Scientist: The target is a recombinase family protein from Mesorhizobium: MSIEEADRFAQTVLPIIASIQVSGIASLRGLAIALNNRGVRTARGGRWQVSNVRNILARQSPANLLL

The starting antibody Fv, numbered sequentially along each chain, is: VH: QVQLVQSGAEVKKPGSSVKVSCKASGGNFINYNIHWVRQAPGQGLEWMGIIMVLIDKTYYNQRFKGRVTITADESTSTAYMELSSLRSEDTAVYYCARGIGLVGSSNRLGVWGQGTLVTVSS VL: DIVMTQTPLSLSVTPGQPASISCRSSQSLLHKNGKTYLHWYLQKPGQSPQLLIYEVSNRFSGVPDRFSGSGSGTDFTLKISRVEAEDVGVYYCMQASGDPFTFGQGTKLEIK

Modelled complex:
Amino acid sequence: MSIEEADRFAQTVLPIIASIQVSGIASLRGLAIALNNRGVRTARGGRWQVSNVRNILARQSPANLLL
Amino acid sequence: QVQLVQSGAEVKKPGSSVKVSCKASGGNFINYNIHWVRQAPGQGLEWMGIIMVLIDKTYYNQRFKGRVTITADESTSTAYMELSSLRSEDTAVYYCARGIGLVGSSNRLGVWGQGTLVTVSS
Amino acid sequence: DIVMTQTPLSLSVTPGQPASISCRSSQSLLHKNGKTYLHWYLQKPGQSPQLLIYEVSNRFSGVPDRFSGSGSGTDFTLKISRVEAEDVGVYYCMQASGDPFTFGQGTKLEIK
């Protein structure tokens, strides 16, 4: 997956993660479970794990993580 | 509702280090992105870096050339900024600020601590 | 680093009159996600900065509607339609579209 494709994917998922956090979820596992329960899939079509959530939140710089 | 309370003023000698604390109350600290911004006397604002508490990830302004270390302690809801190898030019008020907005790296600095004056003098 | 240049650096305004502050960036602040991360802060005398406007034109909670922001690309403006005594302080623009985040030098607003 190209850098640009990964960035586009992040921009589609970060708002969903934001809505889950507003509901009170405060753990990486909780975010992963909530994404899966909403039918959201990873960039490669798999289910969300803690590592996937950590990686999407830890993208290379603060400017690349903006919503 | 959310408040950030910083440690008190410090006077330091050149070459030493300072560690400023920023205690959060209200809200859920684990979800915070805590920024550090400084202001030299009579000068403008300078962004120093950010910690994403949830993933324990830090990003630094390279101007500080590895002299700054930002950490957080979830158990006390406290973020810290340590600046080493202090110079007289590091005399400034140091602010912590919480990003407001959606998840990830939030950059709308809507909640600020009261500031901590660090004076570096020989 | 993206350099943020504010003009004027100081202005003195009669109460009730408008004020306008310009902020210009050394490169476009349009982010790849289509948003522009240009924010305005006010630092009143003896206080911490406070957020006024985020993402060019959105007023933060509790900010009076006499404050407005506009602009795009590299050229941005904060306007105060009727300056009041409580508006005294230093105004800063800030960009968060590139690393590191950077501020303008500030514009001091005084009442004359």

Colleague: Every structure and change in binding here is computed, not measured.

Scientist: VL His31, in CDR-L1, hydrogen-bonds to the backbone of target Ala63. What does VL H31N do?

Colleague: Predicted binding is essentially unchanged, so the starting sequence remains the working design. The asparagine lies against target Leu65 and bonds to its backbone instead, probably an even trade.

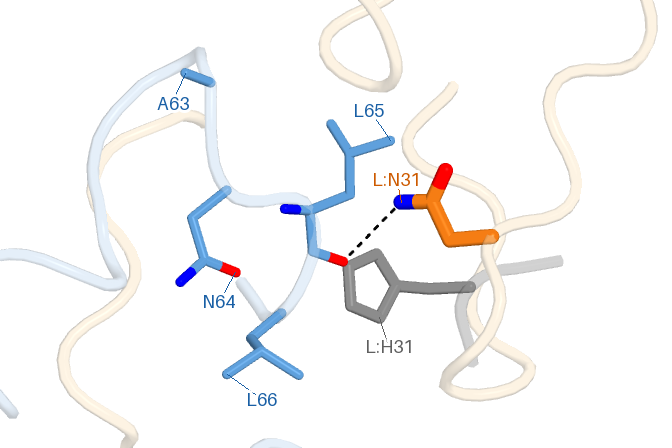
VL H31N beside target Ala63 to Leu66, with the old side chain gray, the new one orange and the target blue. Dashes in these pictures mark polar contacts in a single prediction; some don't hold up in repeat predictions, and the text doesn't count them.

Scientist: VH Asn31, in CDR-H1, hydrogen-bonds to target Gln21 and the Ile25 backbone, while VH Val103, in CDR-H3, touches target Leu14 and Ala18. How about VH N31M with V103F?

Colleague: The pair underperforms in silico. Methionine meets target Gln21 and Ala26, and phenylalanine meets target Gln21, Leu57 and Leu67. Losing the amide's hydrogen bonds may be the cost, though the effects are mixed together.

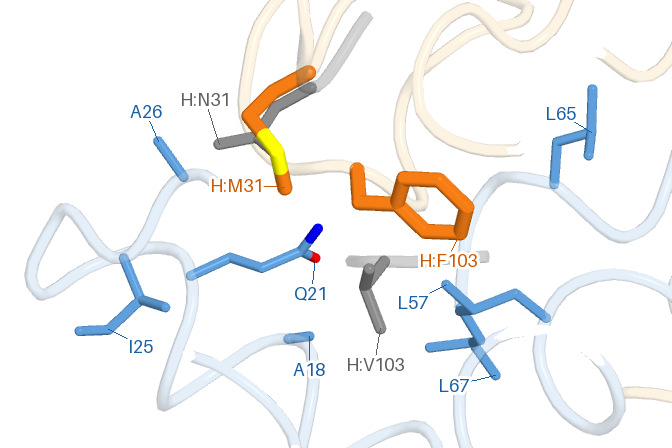
VH N31M and V103F with target residues including Gln21, Ala26, Leu57 and Leu67.

Scientist: VH Asn107, in CDR-H3, has no stable target contact, and VL Asp99, in CDR-L3, only grazes target Pro62 and Ala63. What of VH N107L with VL D99I?

Colleague: The combination is predicted to be neutral and is not kept. Isoleucine rests on target Pro62, while leucine finds no steady partner. The binder shifts, gaining contacts with target Leu65 and Leu67 but losing others at Ala58, Ser61 and Pro62, which may cancel out.

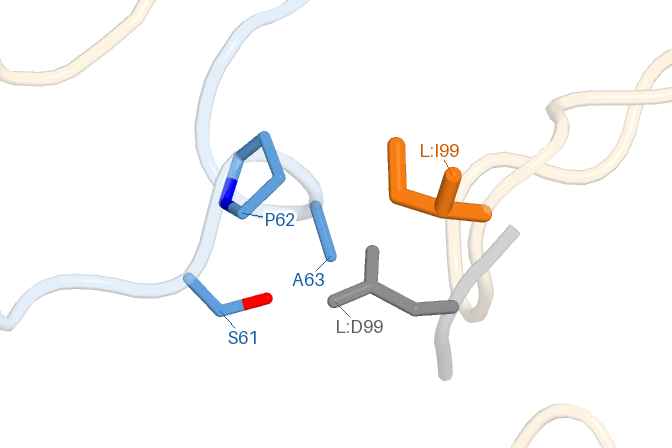
VL D99I beside target Ser61, Pro62 and Ala63.

Scientist: Returning to VH Asn31 by target Gln21, and VH Val103 on target Leu14 and Ala18, what happens with VH N31Y and V103I?

Colleague: Predicted binding is greatly reduced. No reliable pose emerges, so contacts cannot explain the drop or assign it to either substitution.

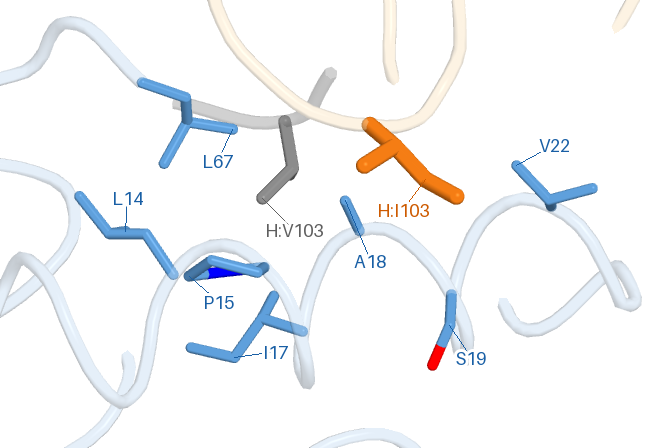
VH V103I laid onto the earlier design's pose, near target Leu14, Pro15 and Ala18.

Scientist: VH Tyr59, in CDR-H2, lies against target Ser61 and Pro62 and hydrogen-bonds to the Ala58 backbone. How does VH Y59I fare?

Colleague: It is predicted to bind more weakly. Isoleucine preserves the packing but has no hydroxyl for that bond, a plausible cause. VL Tyr37 also loses its bond to the backbone of target Leu67.

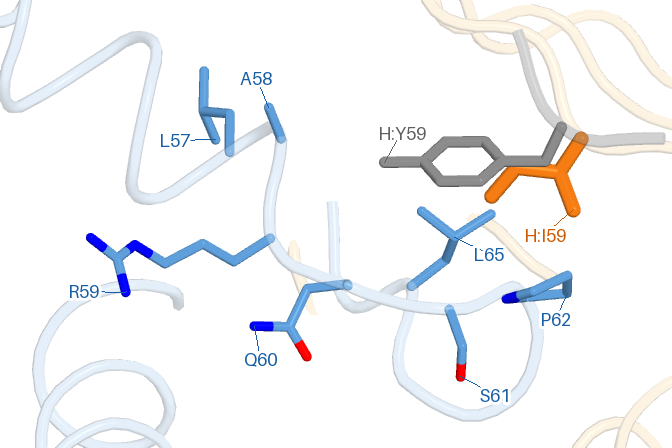
VH Y59I with target residues including Ala58, Ser61 and Pro62.

Scientist: In the same loop, VH Leu54 touches target Ser27, Leu28 and Leu57, and VH Ile55 touches target Leu28, Arg54, Leu57 and Ala58. What about VH L54Y with I55L?

Colleague: That is predicted to be strongly deleterious, and the binder cannot be placed with confidence. This largely hydrophobic patch may be sensitive to shape, tolerating poorly the larger ring, the altered branching or both.

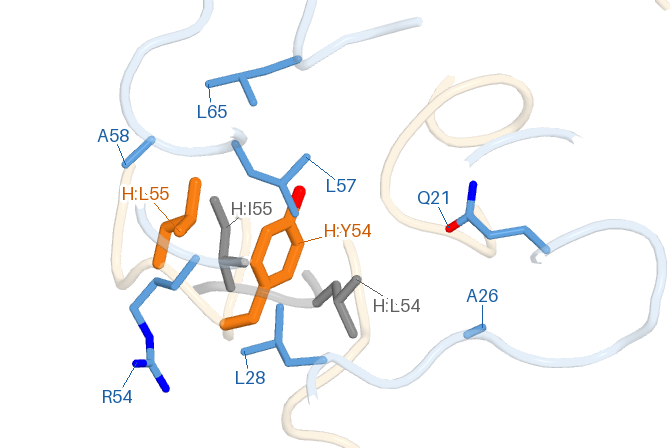
VH L54Y and I55L near target Leu28, Arg54, Leu57 and Ala58.

Scientist: Suppose VH I55V changes the isoleucine on that patch, and VL D99N changes the aspartate skimming target Pro62 and Ala63?

Colleague: The variant underperforms by a wide margin in silico, without a trustworthy pose. Valine is one carbon smaller and might underfill the patch, but the VL substitution could also contribute.

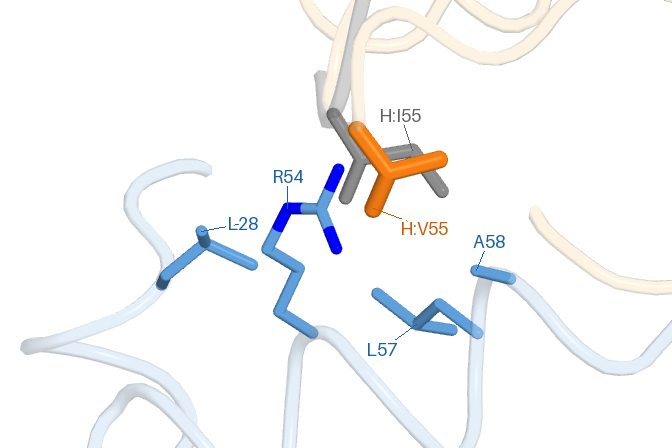
VH I55V with target Leu28, Arg54, Leu57 and Ala58.

Scientist: VH Asn31 bonds to target Gln21 and Ile25, and VH Tyr59 to target Ala58. What comes of VH N31F with Y59V?

Colleague: It is predicted to bind far more weakly. There is no dependable structure to inspect, but neither new side chain can make the original hydrogen bonds, which may matter.

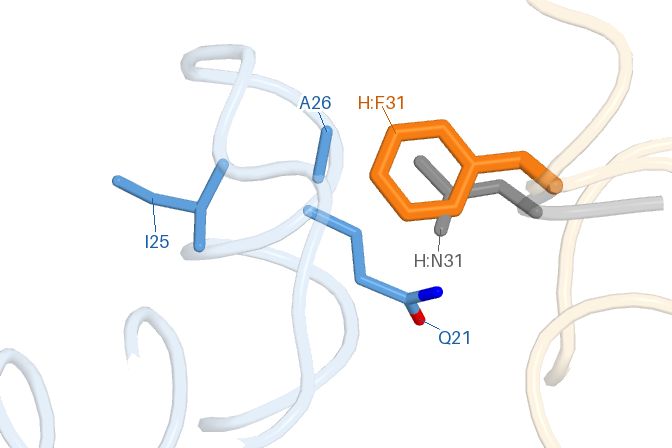
VH N31F near target Gln21, Ile25 and Ala26.

Scientist: And VL D99N alone, where the aspartate only brushes target Pro62 and Ala63?

Colleague: Predicted binding is reduced. Asparagine settles against target Pro62, but the pose moves and VL Tyr37 loses its bond to target Leu67, possibly the cause. The drop is smaller than with VH I55V included, suggesting that the valine carries its own cost.

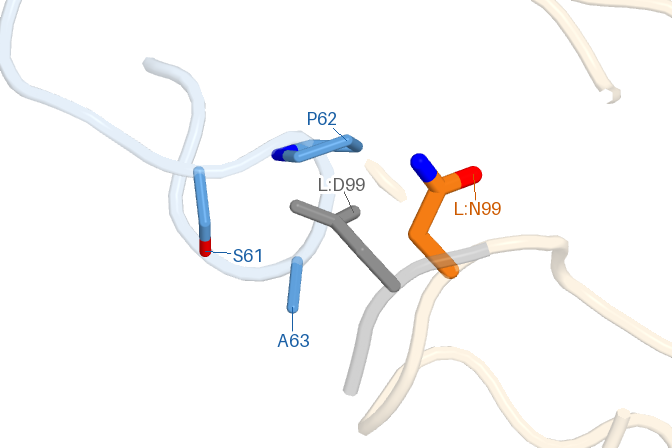
VL D99N beside target Ser61, Pro62 and Ala63.

Scientist: What about VH N31M alone, replacing the amide that bonds to target Gln21 and the Ile25 backbone?

Colleague: It is predicted to be deleterious. Methionine touches target Ala26 but makes neither bond, and neighboring VH Ile30 loses its contact there. A preference for a small polar residue would fit the tyrosine and phenylalanine variants too.

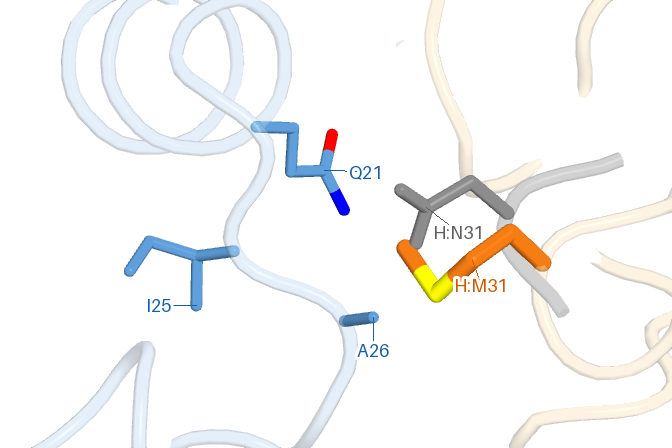
VH N31M near target Gln21, Ile25 and Ala26.

Scientist: VH Gly101, in CDR-H3, has no lasting target contact, and VL Asp99 scarcely reaches target Pro62 and Ala63. What do VH G101F and VL D99E do together?

Colleague: Predicted binding is improved, and this becomes the working design. VH Phe101 packs against target Leu57 and Leu65, and its backbone bonds to target Gln21. VL Glu99 contacts target Pro62 and Ala63, bonding to Ser61 and the Ala63 backbone. Hydrophobic burial and the acid's longer reach may both help, though neither is isolated. Meanwhile, VH Asn31 loses its hydrogen bonds.

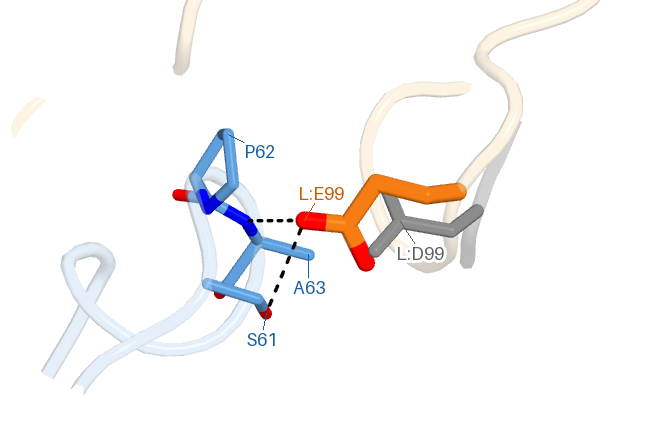
VL D99E beside target Ser61, Pro62 and Ala63, with the old binder laid onto the new pose.

Scientist: In this design's CDR-H2, VH Lys57 bonds to the backbone of target Ala58, and VH Tyr59 rests on target Pro62. How about VH K57N with Y59K?

Colleague: Predicted binding is about the same, so neither is kept. Asparagine hardly reaches target Ala58, and VL Glu99 lets go of target Ala63. The new lysine still covers target Pro62, so its long carbon chain may stand in for the ring.

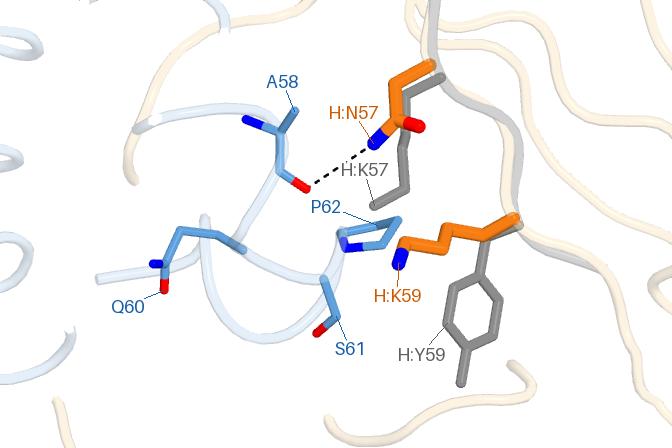
VH K57N and Y59K with target Ala58, Gln60, Ser61 and Pro62.

Scientist: VL Phe101, in CDR-L3, sits against target Pro62 and Ala63. What does VL F101L do?

Colleague: It outperforms the working design in silico and takes its place. Leucine only grazes target Pro62, while VH Met52 gains target Ser61 and VL Tyr37 gains target Leu65. Other contacts with target Leu65 and Leu66 disappear. A smaller side chain may let the loops resettle, but the contacts offer no clear explanation.

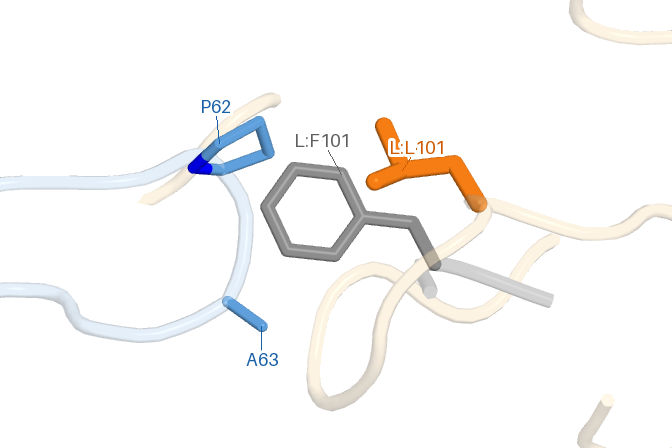
VL F101L beside target Pro62 and Ala63.

Scientist: VH Asn31 now touches target Ala26. VH Val103 touches target Leu14, Ala18 and Leu67, and its backbone bonds to target Gln21. How do VH N31M and V103F fare in this setting?

Colleague: Predicted binding is sharply reduced. Methionine meets target Gln21 and Ala26, while phenylalanine meets target Leu14, Pro15 and Leu66 without the backbone bond. VL Tyr37 also leaves target Leu65. These changes do not obviously account for so large a drop.

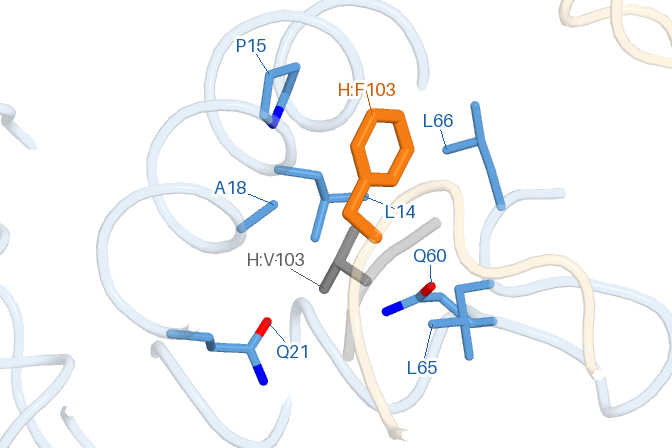
VH V103F with target residues including Leu14, Pro15, Gln21 and Leu66.

Scientist: VH Met52, in CDR-H2, lies on target Ser61 and Pro62. What if VH M52Q accompanies VH V103F, again replacing the valine on target Leu14, Ala18 and Leu67?

Colleague: This variant is predicted to bind more tightly and becomes the working design. Glutamine only skims target Pro62 and Leu65, while phenylalanine spans target Leu14, Pro15, Gln60 and Leu66. VH Phe101 regains target Leu65, VH Gly104 bonds to it backbone to backbone, and VH Leu102 gains target Ala18. Better seating of CDR-H3 may outweigh contacts lost by VH Tyr59 and VL Tyr37. The credit belongs to the pair, although the contrast suggests that VH N31M contributes to the previous drop.

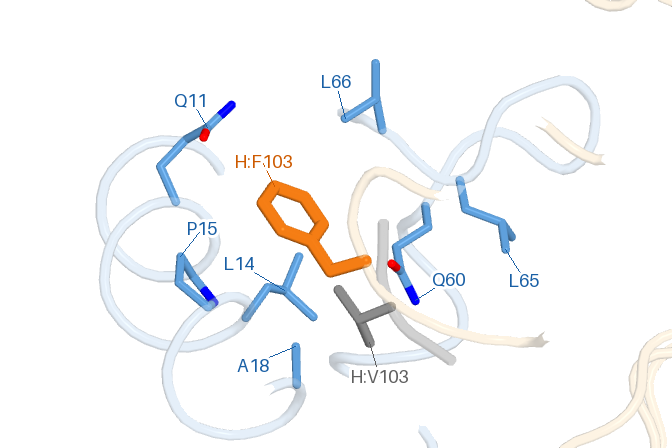
VH V103F with target residues including Leu14, Pro15, Gln60 and Leu66.

Scientist: VH Gly110, in CDR-H3, makes no consistent target contact. What about VH G110D?

Colleague: It is predicted to be neutral and is not adopted. Aspartate does not engage the target either, which probably explains the indifference.

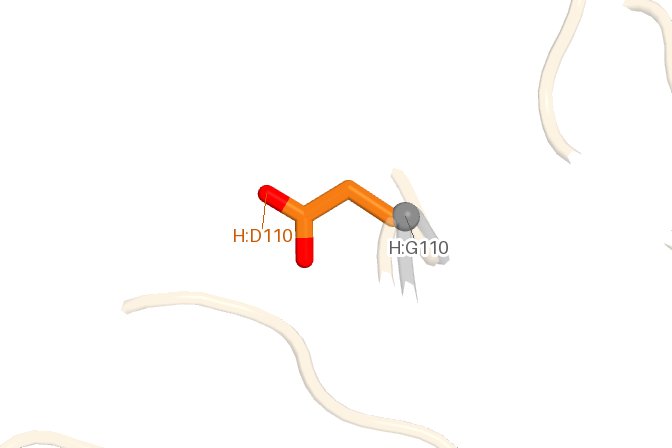
VH G110D, with no target residue close enough to be drawn.

Scientist: Which design comes out best overall?

Colleague: The one carrying VH M52Q, G101F and V103F with VL D99E and F101L. It far outperforms the start in silico, with a confidently modelled interface: VH: QVQLVQSGAEVKKPGSSVKVSCKASGGNFINYNIHWVRQAPGQGLEWMGIIQVLIDKTYYNQRFKGRVTITADESTSTAYMELSSLRSEDTAVYYCARGIFLFGSSNRLGVWGQGTLVTVSS VL: DIVMTQTPLSLSVTPGQPASISCRSSQSLLHKNGKTYLHWYLQKPGQSPQLLIYEVSNRFSGVPDRFSGSGSGTDFTLKISRVEAEDVGVYYCMQASGEPLTFGQGTKLEIK

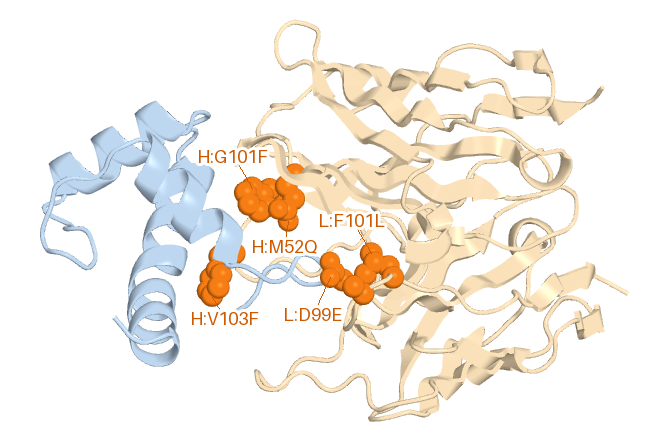
The whole final complex, with the target pale blue, the binder pale orange and side chains that differ from the start as orange spheres.

Scientist: So what does this target want from a binder?

Colleague: The predictions favor hydrophobic side chains against its helices and adjoining loops. Aliphatic VH Leu54 and Ile55 cover the patch around target Leu28, Leu57 and Ala58. In CDR-H3, VH Phe101 reaches target Leu57 and Leu65, VH Leu102 covers target Ala18, Gln21 and Val22, and VH Phe103, introduced alongside VH Gln52, reaches target Leu14, Pro15 and Leu66.

Around target Pro62 and Ala63, they favor the longer acid at VL 99, as paired with VH Phe101, leucine over phenylalanine at VL 101, and tyrosine at VH 59, where lysine is tolerated with VH K57N. VH Lys57, Gly104 and Asn107 add hydrogen bonds to the target's backbone.

They argue against large hydrophobic replacements for VH Asn31, beta-branched residues at VH 59, asparagine at VL 99, and reshaping VH 54 and 55. Added bulk is best judged in context, since VH V103F accompanies both a predicted gain and a large predicted loss, depending on its partner.